The target is the phage tail assembly chaperone (TAC) from Yoonia: MISNVEFELNGTVYTMRISTNAQVRYQRAAGETFLTGLAAIEKSPSDTERLRRLVWAALSHIDGLNEDAAGDIMDELGIEAAIGKLSEAVAVAYPKAAADASGNGAGPAKMAPAKQ

The starting binder is an antibody Fv: VH: EVQLVESGGSVVQPGRALRLSCAASGITFSNGFLYWVRQAPGKGLEWLGVIIAILNIIYYADSVKGRFTISRDNSKNTLYLQMNSLRIEDTAVYYCAKIIYRRGKTVTKDMVWGQGTTVTVSS VL: QSVLTQPRSVSGSPGQSVTISCTGTSSDVGNFNLVSWYQQHPGKAPKFMIYDVSKRPSGVPDRFSGSKSGNTASLIISGLQAEDEADYYCSSNPYSSNAVFGGGTQLTVL

Predicted starting complex, target first:
């Protein structure tokens, strides 16, 4: 079950979900995997194009929501809150892989980008 | 059992440095939102900063930016607050806190807090 | 910069309802549904009571509720009980370096 992370803007409830399809849509648009894109934000937090595309992918299950619309949502919600909601969606999608990726060696699952 | 325990609080002179630790058990610091919060005697709560763990993005409150550094060691399951150039105004109880999540149709949140550690800055 | 204004104190009798207000600006309260509320008993760490304006963490009784209108968020406590006597803080956007707590409201149960 993919859990939705919710936020509300102007009476509309939006949901983020890091589904398989979200990750595929990101990869097709960006030419890199979703997890690679997340890791790249750590090194370049001001990479607005990559950030918008990551946010868009998390919202892309919503019909008609394109990258420009994701950018408008980021502006309206606030960039820091958009990053926050995206991070929550990632955390619920990869709960154990994030916990075990920190250099403790192999855990139950391994998933980037959960680095210190 | 889920627990956060702060340590390292002491009495120090102005201008000195001090490092606080927050040890976690039953939860991990590899994901989620990790906070430091302080409360001066008889005063309200003040956010000091946050780590967005998955992205390793760290934000600081303006009052401490440049003097305080938040870091973590995921192998020790420990969050740190390095406090430099301490001032009398930094006298407070210091808390660490972490957001945790419950999965379901819609995600719900809760927050785990430590008991606090006391820093006193005085001459 | 950001200031969240709360009344210094409120009071009520057991069984009554009380409302604690938290007023900011459009940039910290009005435009976003990110206000949270914390309860703090003397000598204790804060407790997470409400997030995203109106959502409750698991284990928080449903007599605690939250709402927002314009630039003012409200914590509503119905069916007031003696143990509700505590300090209550609102907080703005928890994801931001500009996050602030309100000044706190002391609730007395008569």
């Amino acid at each position: 079950m993919i859990s939705n992370v919710e936020f509300e803007l102007n009476g509309t409830v939006y949901t983020m979900r890091i589904s398989t399809n979200a990750q595929v849509r990101y990869q097709r648009a960006a030419g890199e995997t979703f997890l690679t894109g997340l890791a790249a934000i750590e090194k370049s937090p001001s990479d607005t194009e990559r950030l918008r595309r990551l946010v868009w992918a998390a919202l892309s299950h919503i019909d008609g929501l394109n990258e420009d619309a994701a950018g408008d949502i980021m502006d309206e919600l606030g960039i820091e809150a958009a990053i926050g909601k995206l991070s929550e969606a990632v955390a619920v999608a990869y709960p154990k892989a994030a916990a075990d990726a920190s250099g403790n060696g192999a855990g139950p699952a391994k998933m980037a980008p959960a680095k210190q | 059992e889920v627990q956060l325990v702060e340590s390292g609080g002491s009495v120090v002179q102005p201008g000195r440095a001090l490092r606080l630790s927050c040890a976690a058990s039953g939860i991990t610091f590899s994901n989620g939102f990790l906070y430091w919060v302080r409360q001066a005697p008889g005063k309200g709560l003040e956010w000091l900063g946050v780590i967005i763990a998955i992205l390793n993005i760290i934000y600081y409150a303006d009052s401490v930016k440049g003097r305080f550094t938040i870091s973590r060691d995921n192998s020790k399951n420990t969050l740190y607050l390095q406090m430099n150039s301490l001032r009398i105004e930094d006298t407070a109880v210091y808390y660490c806190a972490k957001i945790i999540y419950r999965r379901g149709k819609t995600v719900t949140k809760d927050m785990v807090w430590g008991q606090g550690t006391t820093v006193t800055v005085s001459s | 910069q950001s200031v969240l204004t709360q009344p210094r104190s409120v009071s009520g009798s057991p069984g009554q309802s009380v409302t604690i207000s938290c007023t900011g600006t459009s940039s910290d309260v009005g435009n976003f549904n990110l206000v949270s509320w914390y309860q703090q008993h003397p000598g204790k760490a804060p407790k997470f009571m409400i997030y995203d304006v109106s959502k409750r963490p698991s284990g928080v009784p449903d007599r605690f509720s939250g709402s927002k209108s314009g630039n003012t968020a409200s914590l509503i406590i119905s069916g007031l009980q003696a143990e509700d006597e505590a300090d209550y803080y609102c907080s703005s956007n928890p994801y931001s370096s500009n996050a602030v707590f309100g000044g706190g409201t002391q609730l007395t149960v008569l």

The site centers on a target helix that presents Glu80, Gly84, Lys85, Ser87, Glu88 and Val92, alongside a strand bearing Glu6 and Glu8. VH contacts mainly the helix and the loop after it, while VL spans helix and strand. Binder residues are marked VH or VL throughout, and unmarked residues belong to the target. Numbering is sequential along each chain. All structures and judgments of binding here come from computation rather than experiment.

## Candidate 1: VH Leu55 and VH Tyr59

The starting design is the initial reference, the best design so far. This candidate has alanine in place of VH Leu55, which grazes Leu38, Glu42, Ile83 and Ser87, and histidine in place of VH Tyr59, which rests against Glu80. The interface after these substitutions is predicted to be less stable, and the reference stands. The complex cannot be modeled reliably, so no contacts explain the result.

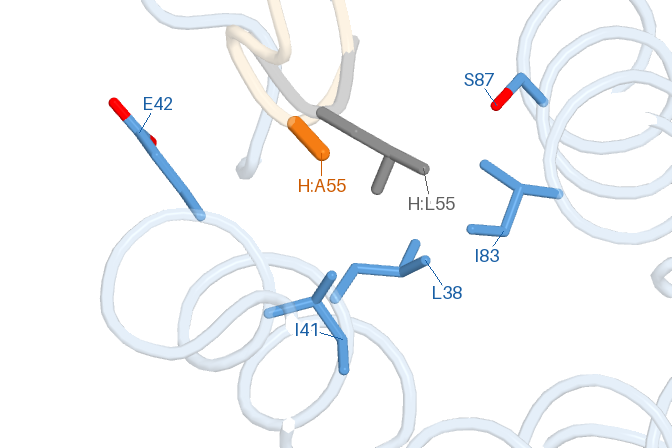
Alanine (orange) in place of VH Leu55 (gray), laid onto the reference pose near target Leu38, Glu42, Ile83 and Ser87 (blue). Throughout, dashed lines are the polar contacts of just the one model drawn; only those that persist from model to model count as bonds in the text.

## Candidate 2: VH Phe33

Valine goes in place of VH Phe33, whose ring extends from CDR-H1 against Gly84, Ser87 and Glu88. In summary, the prediction is a large improvement, and the candidate becomes the reference.

Valine keeps Gly84 and Glu88 but leaves Ser87. The pose shifts, VH Gly32 forms hydrogen bonds with Ser87, and VH Asn31 bonds to the Tyr94 backbone, although VH Asn56 loses its bond to Glu42. The smaller side chain probably lets the loop's backbone settle against the helix.

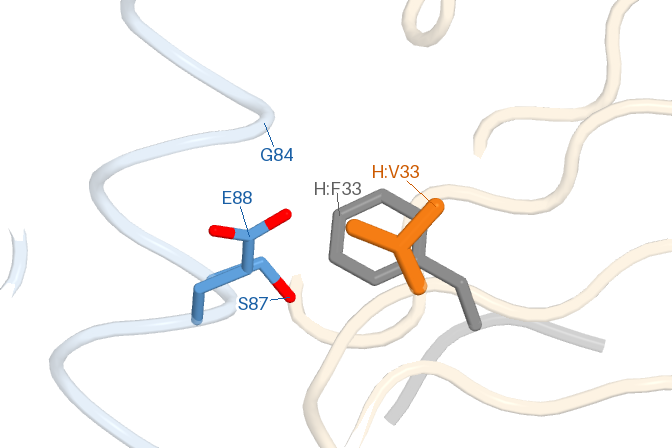
Valine in place of VH Phe33, beside target Gly84, Ser87 and Glu88.

## Candidate 3: VH Val33 and VH Val107

Phenylalanine returns in place of VH Val33, which contacts Gly84 and Glu88, with threonine in place of VH Val107, which meets Asn4 and Val92 from CDR-H3. As modeled, the pair appears to impair binding greatly, and it is discarded.

The ring reclaims Ser87, VH Gly32 loses its bond to that residue's backbone, and the more polar threonine only brushes Val92. This fits renewed crowding in CDR-H1, though either substitution may contribute.

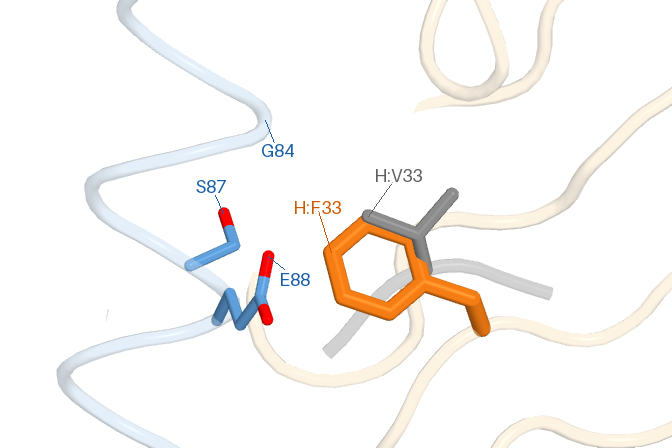
Phenylalanine in place of VH Val33, beside target Gly84, Ser87 and Glu88.

## Candidate 4: VH Val33 and VL Ser96

Histidine in place of VH Val33, over Gly84 and Glu88, accompanies lysine in place of VL Ser96, a CDR-L3 neighbor of Glu80. The resulting interface is predicted to be far less stable, so the reference is unchanged.

Histidine retains only Gly84, and lysine makes no salt bridge with Glu80. In the shifted pose VH Gly32 loses its bonds to Ser87, again suggesting that a ring is too bulky here, although the lysine's share is unknown.

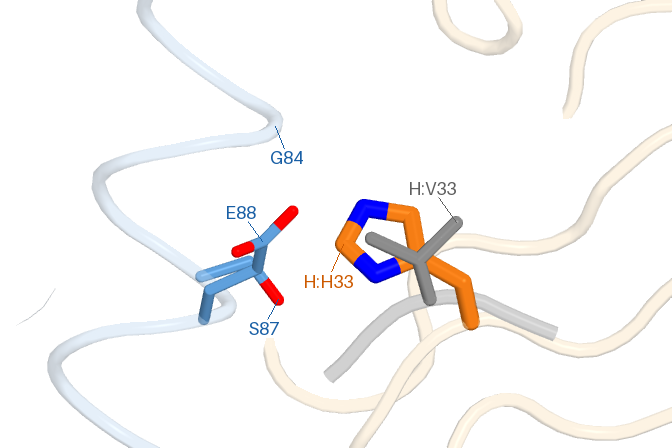
Histidine in place of VH Val33, beside target Gly84, Ser87 and Glu88.

## Candidate 5: VH Ala53

Proline goes in place of VH Ala53, a CDR-H2 residue in faint contact with Ser87. The computed result is a large setback, and alanine stays. No dependable binding geometry emerges. Proline restricts the backbone and removes an amide hydrogen, so it may distort the loop.

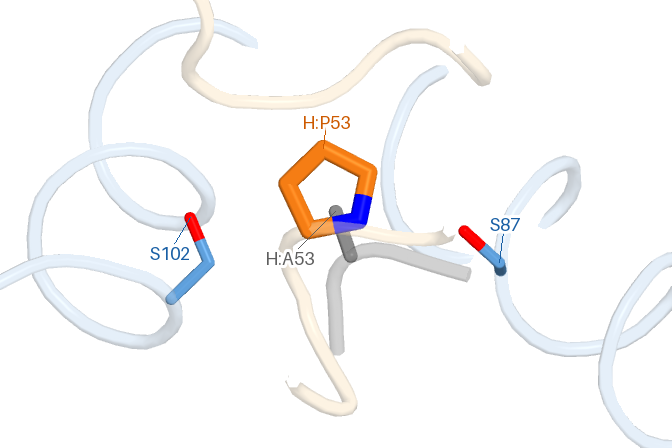
Proline in place of VH Ala53, with target Ser87 and Ser102.

## Candidate 6: VH Leu55 and VL Phe32

This candidate has phenylalanine in place of VH Leu55, now against Ile41, Pro45 and Ile83, and aspartate in place of VL Phe32, which covers Leu77 from CDR-L1. The modeled combination appears to impair binding and is not kept.

The new ring reaches Leu38, Ile41, Ile83, Leu86 and Ser87, but the pose shifts and VH Gly32 loses its Ser87 bonds. Aspartate leaves Leu77 for Leu9 and the Asn10 backbone, ending close to the similarly charged Glu76. Displacement, repulsion or both could outweigh the added contacts.

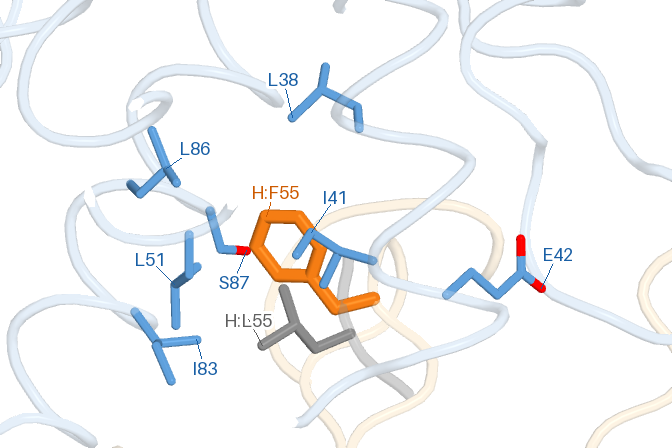
Phenylalanine in place of VH Leu55, among target Leu38, Ile41, Ile83, Leu86 and Ser87.

## Candidate 7: VH Tyr101

Aspartate goes in place of VH Tyr101, a CDR-H3 residue that lies against Val5, Glu88 and Val92 and hydrogen-bonds to Glu88. The interface is then expected to be far less stable, and tyrosine is retained.

Aspartate scarcely reaches Glu88, Ala91 and Val92. It probably costs both nonpolar packing and the hydrogen bond, while bringing negative charge toward a glutamate.

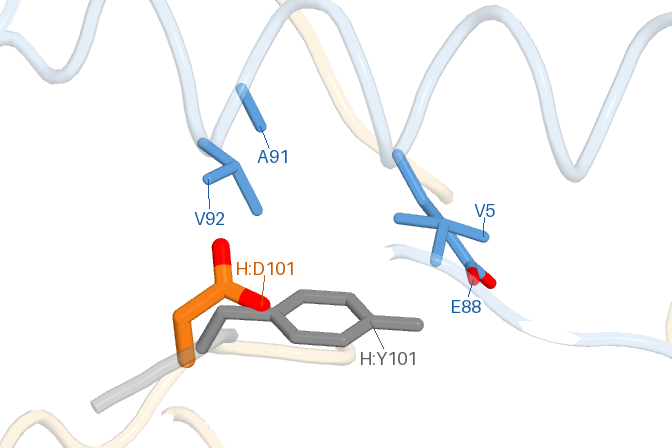
Aspartate in place of VH Tyr101, near target Val5, Glu88, Ala91 and Val92.

## Candidate 8: VH Val33 and VH Ile99

Phenylalanine in place of VH Val33 is paired with proline in place of VH Ile99, in CDR-H3. Both original residues touch Glu88, and the valine also meets Gly84. The prediction amounts to a large setback, and neither substitution is adopted.

The binder's placement is too uncertain to assign contacts. The ring is already disfavored at this position, and proline may add backbone strain.

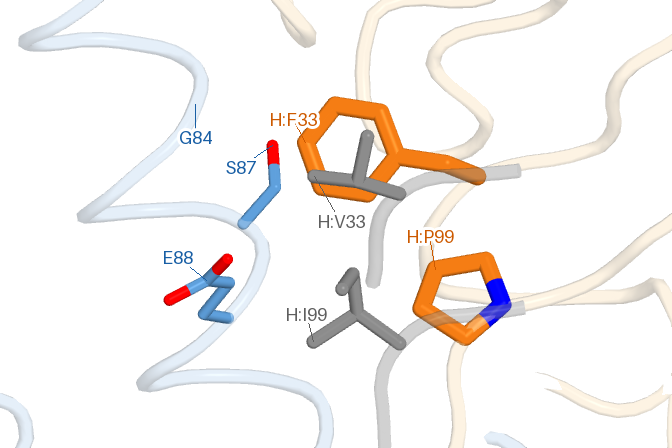
Phenylalanine in place of VH Val33 and proline in place of VH Ile99, with target Gly84, Ser87 and Glu88.

## Candidate 9: VH Val107 and VL Phe32

Methionine goes in place of VH Val107, which contacts Asn4 and Val92, and leucine in place of VL Phe32, which contacts Leu77. In the model this pair appears to enhance binding, and it becomes the reference.

Methionine holds Val92 and leucine holds Leu77, so both positions still match nonpolar side chains with nonpolar partners. The contacts do not explain the gain, and neither substitution can be credited alone.

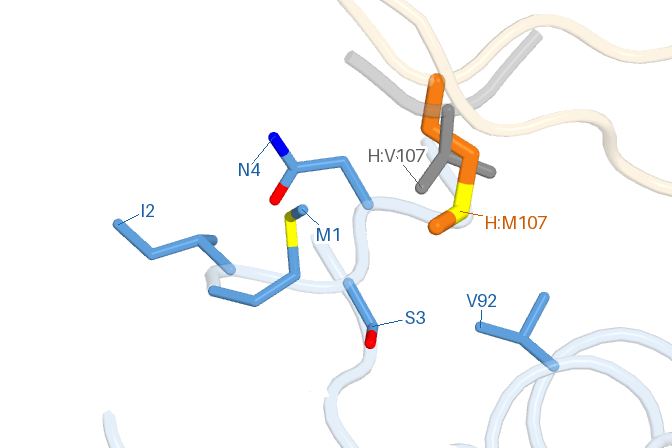
Methionine in place of VH Val107, near target Ser3, Asn4 and Val92.

## Candidate 10: VH Thr28

Valine goes in place of VH Thr28, where CDR-H1 meets the loop residues Lys96 and Ala97. The predicted interface is about as stable as before, and the reference keeps threonine. The similarly shaped valine makes the same contacts, suggesting that the hydroxyl matters little.

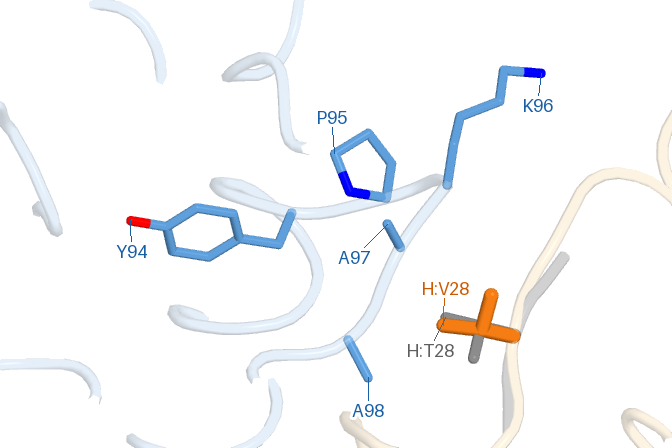
Valine in place of VH Thr28, beside the target loop from Tyr94 to Ala98.

## Candidate 11: VH Lys109 and VL Tyr95

Here arginine is in place of VH Lys109, which forms a salt bridge with Glu88 near the positive Lys85. Leucine is in place of VL Tyr95, which covers Ala81, Gly84, Lys85 and Glu88 and hydrogen-bonds to the charged pair. Together they appear to impair modeled binding severely, and the reference stands.

No trustworthy pose results. Leucine cannot supply the tyrosine's hydrogen bonds, a plausible cause, but the bulkier arginine may also fit poorly.

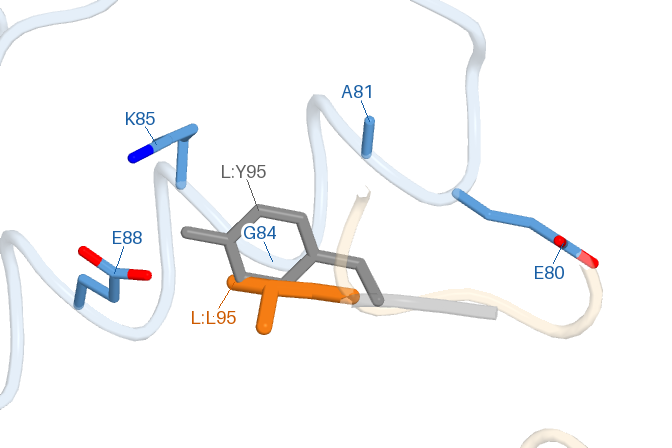
Leucine in place of VL Tyr95, with target Ala81, Gly84, Lys85 and Glu88.

## Candidate 12: VH Leu55 and VH Tyr59

Alanine goes in place of VH Leu55, currently against Ile41 and Ile83, and histidine in place of VH Tyr59, against Glu80. In summary, the prediction is an improvement, and this candidate becomes the reference.

Alanine only skims the patch around Ile41, while histidine keeps the Glu80 contact and adds a hydrogen bond. VH Ile54 gains a backbone bond with Glu42, and the framework residue VH Arg72 forms a salt bridge with it. Less bulk may let CDR-H2 seat more closely. The same pair is unfavorable in candidate 1, so its value evidently depends on the substitutions adopted since, perhaps through the pose shift that accompanies VH Val33.

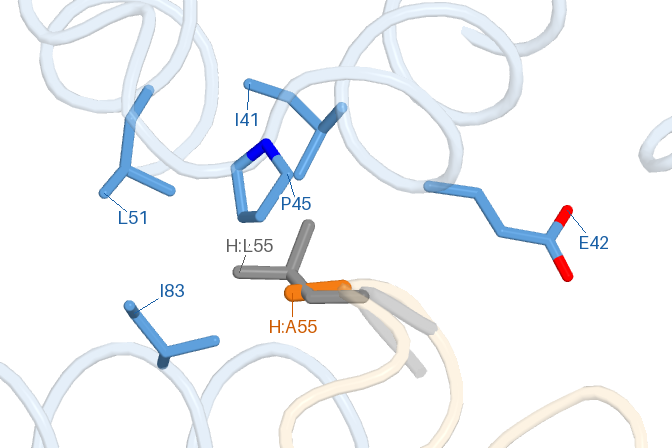
Alanine in place of VH Leu55, near target Ile41, Glu42, Pro45 and Ile83.

## Candidate 13: VH Arg103 and VL Lys55

Tryptophan goes in place of VH Arg103, in marginal contact with Val92, Ala114 and Lys115, and tyrosine in place of VL Lys55, which forms a salt bridge with Glu6. The interface afterward is predicted to be far less stable, and both substitutions are dropped.

The binder adopts a different pose, with tryptophan against Pro45, Ile79, Glu80 and Ile83 and tyrosine lacking a consistent partner. Losing the salt bridge while adding a large aromatic group may favor this rearrangement.

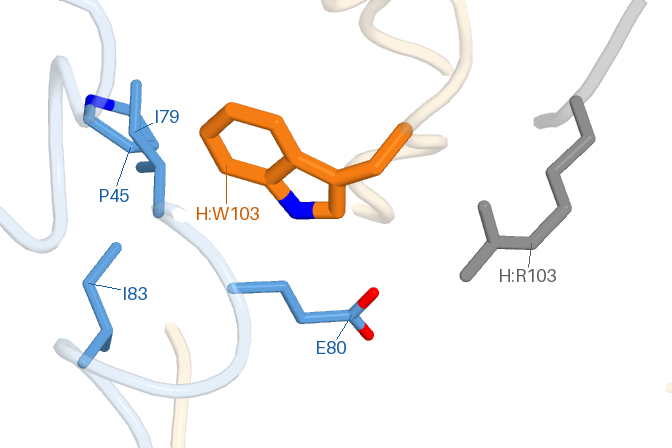
Tryptophan in place of VH Arg103, with the earlier binder laid onto the new pose near target Pro45, Ile79, Glu80 and Ile83.

## Candidate 14: VH Ile54

Tyrosine goes in place of VH Ile54, which nestles against Leu86, Ser87 and Val90 while its backbone bonds to Glu42 and Ser87. The computed outcome is a setback, and isoleucine stays.

Tyrosine trades these contacts for Leu38, and VH Gly32 loses its bond to the Ser87 backbone. The ring is probably too large for the space along the helix.

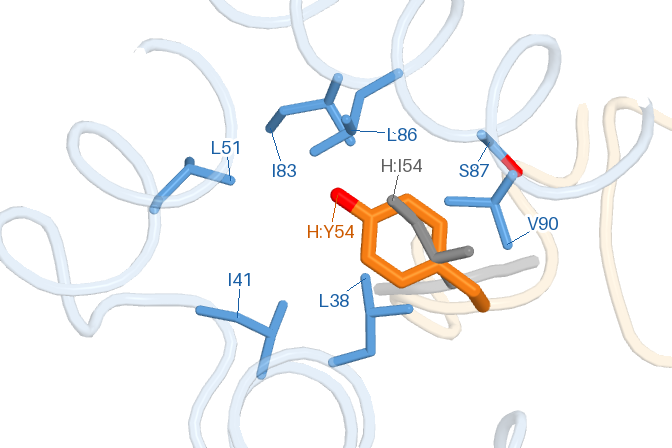
Tyrosine in place of VH Ile54, among target Leu38, Leu86, Ser87 and Val90.

## Candidate 15: VH Gly32 and VH Ile99

Alanine goes in place of both VH Gly32, whose backbone bonds to Ser87, and VH Ile99, which rests on Glu88. The modeled pair appears to impair binding, and the reference is retained.

Each alanine keeps only faint contact with the former partner, and neighboring CDR-H1 contacts rearrange, with VH Asn31 losing its bond to Tyr94. The added methyl group may displace that loop, while shortening the isoleucine may leave a gap.

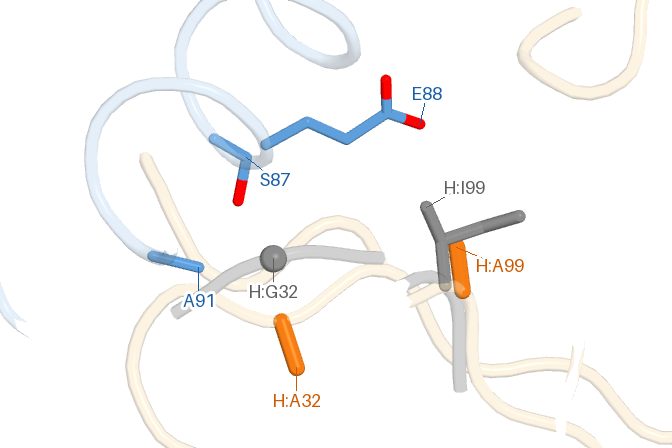
Alanine in place of both VH Gly32 and VH Ile99, near target Ser87, Glu88 and Ala91.

## The resulting design and the target's preferences

The best design overall is candidate 12, predicted to bind far better than the start, with a confidently modeled interface. It carries VH Val33, VH Ala55, VH His59, VH Met107 and VL Leu32.

Its sequence is: VH: EVQLVESGGSVVQPGRALRLSCAASGITFSNGVLYWVRQAPGKGLEWLGVIIAIANIIHYADSVKGRFTISRDNSKNTLYLQMNSLRIEDTAVYYCAKIIYRRGKTMTKDMVWGQGTTVTVSS VL: QSVLTQPRSVSGSPGQSVTISCTGTSSDVGNLNLVSWYQQHPGKAPKFMIYDVSKRPSGVPDRFSGSKSGNTASLIISGLQAEDEADYYCSSNPYSSNAVFGGGTQLTVL

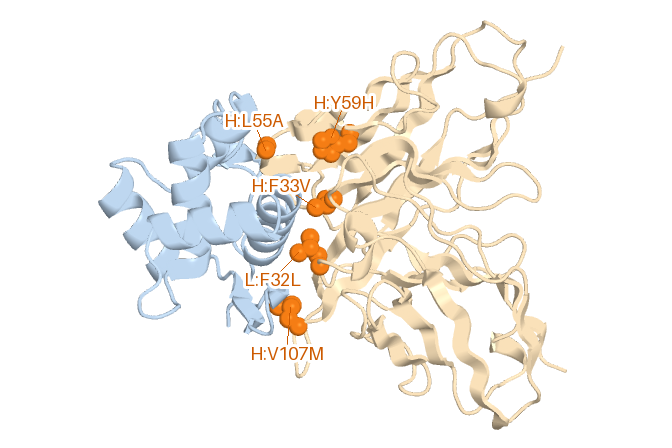
The final complex, with the target pale blue, the binder pale orange and side chains that differ from the start as orange spheres.

The predictions favor a binder whose backbone lies close to the helix at Ser87. That means glycine at VH 32, a compact side chain such as valine at VH 33, and an aliphatic one such as isoleucine at VH 54. Around Glu88, the favored design keeps VH Tyr101 and VL Tyr95, which combine packing with hydrogen bonds, together with VH Ile99. Complementary charges pair VH Lys109 with Glu88, VH Arg72 with Glu42, VL Asp52 with Lys85 and VL Lys55 with Glu6, though none is tested alone.

Nonpolar methionine at VH 107 and leucine at VL 32 are favored as a pair. So are a small residue at VH 55 and a hydrogen-bonding histidine at VH 59, but only alongside the earlier substitutions. The predictions argue against rings at VH 33 or VH 54, an acid at VH 101 and proline at VH 53, and against combinations that remove the polar contacts of VL Tyr95 or VL Lys55.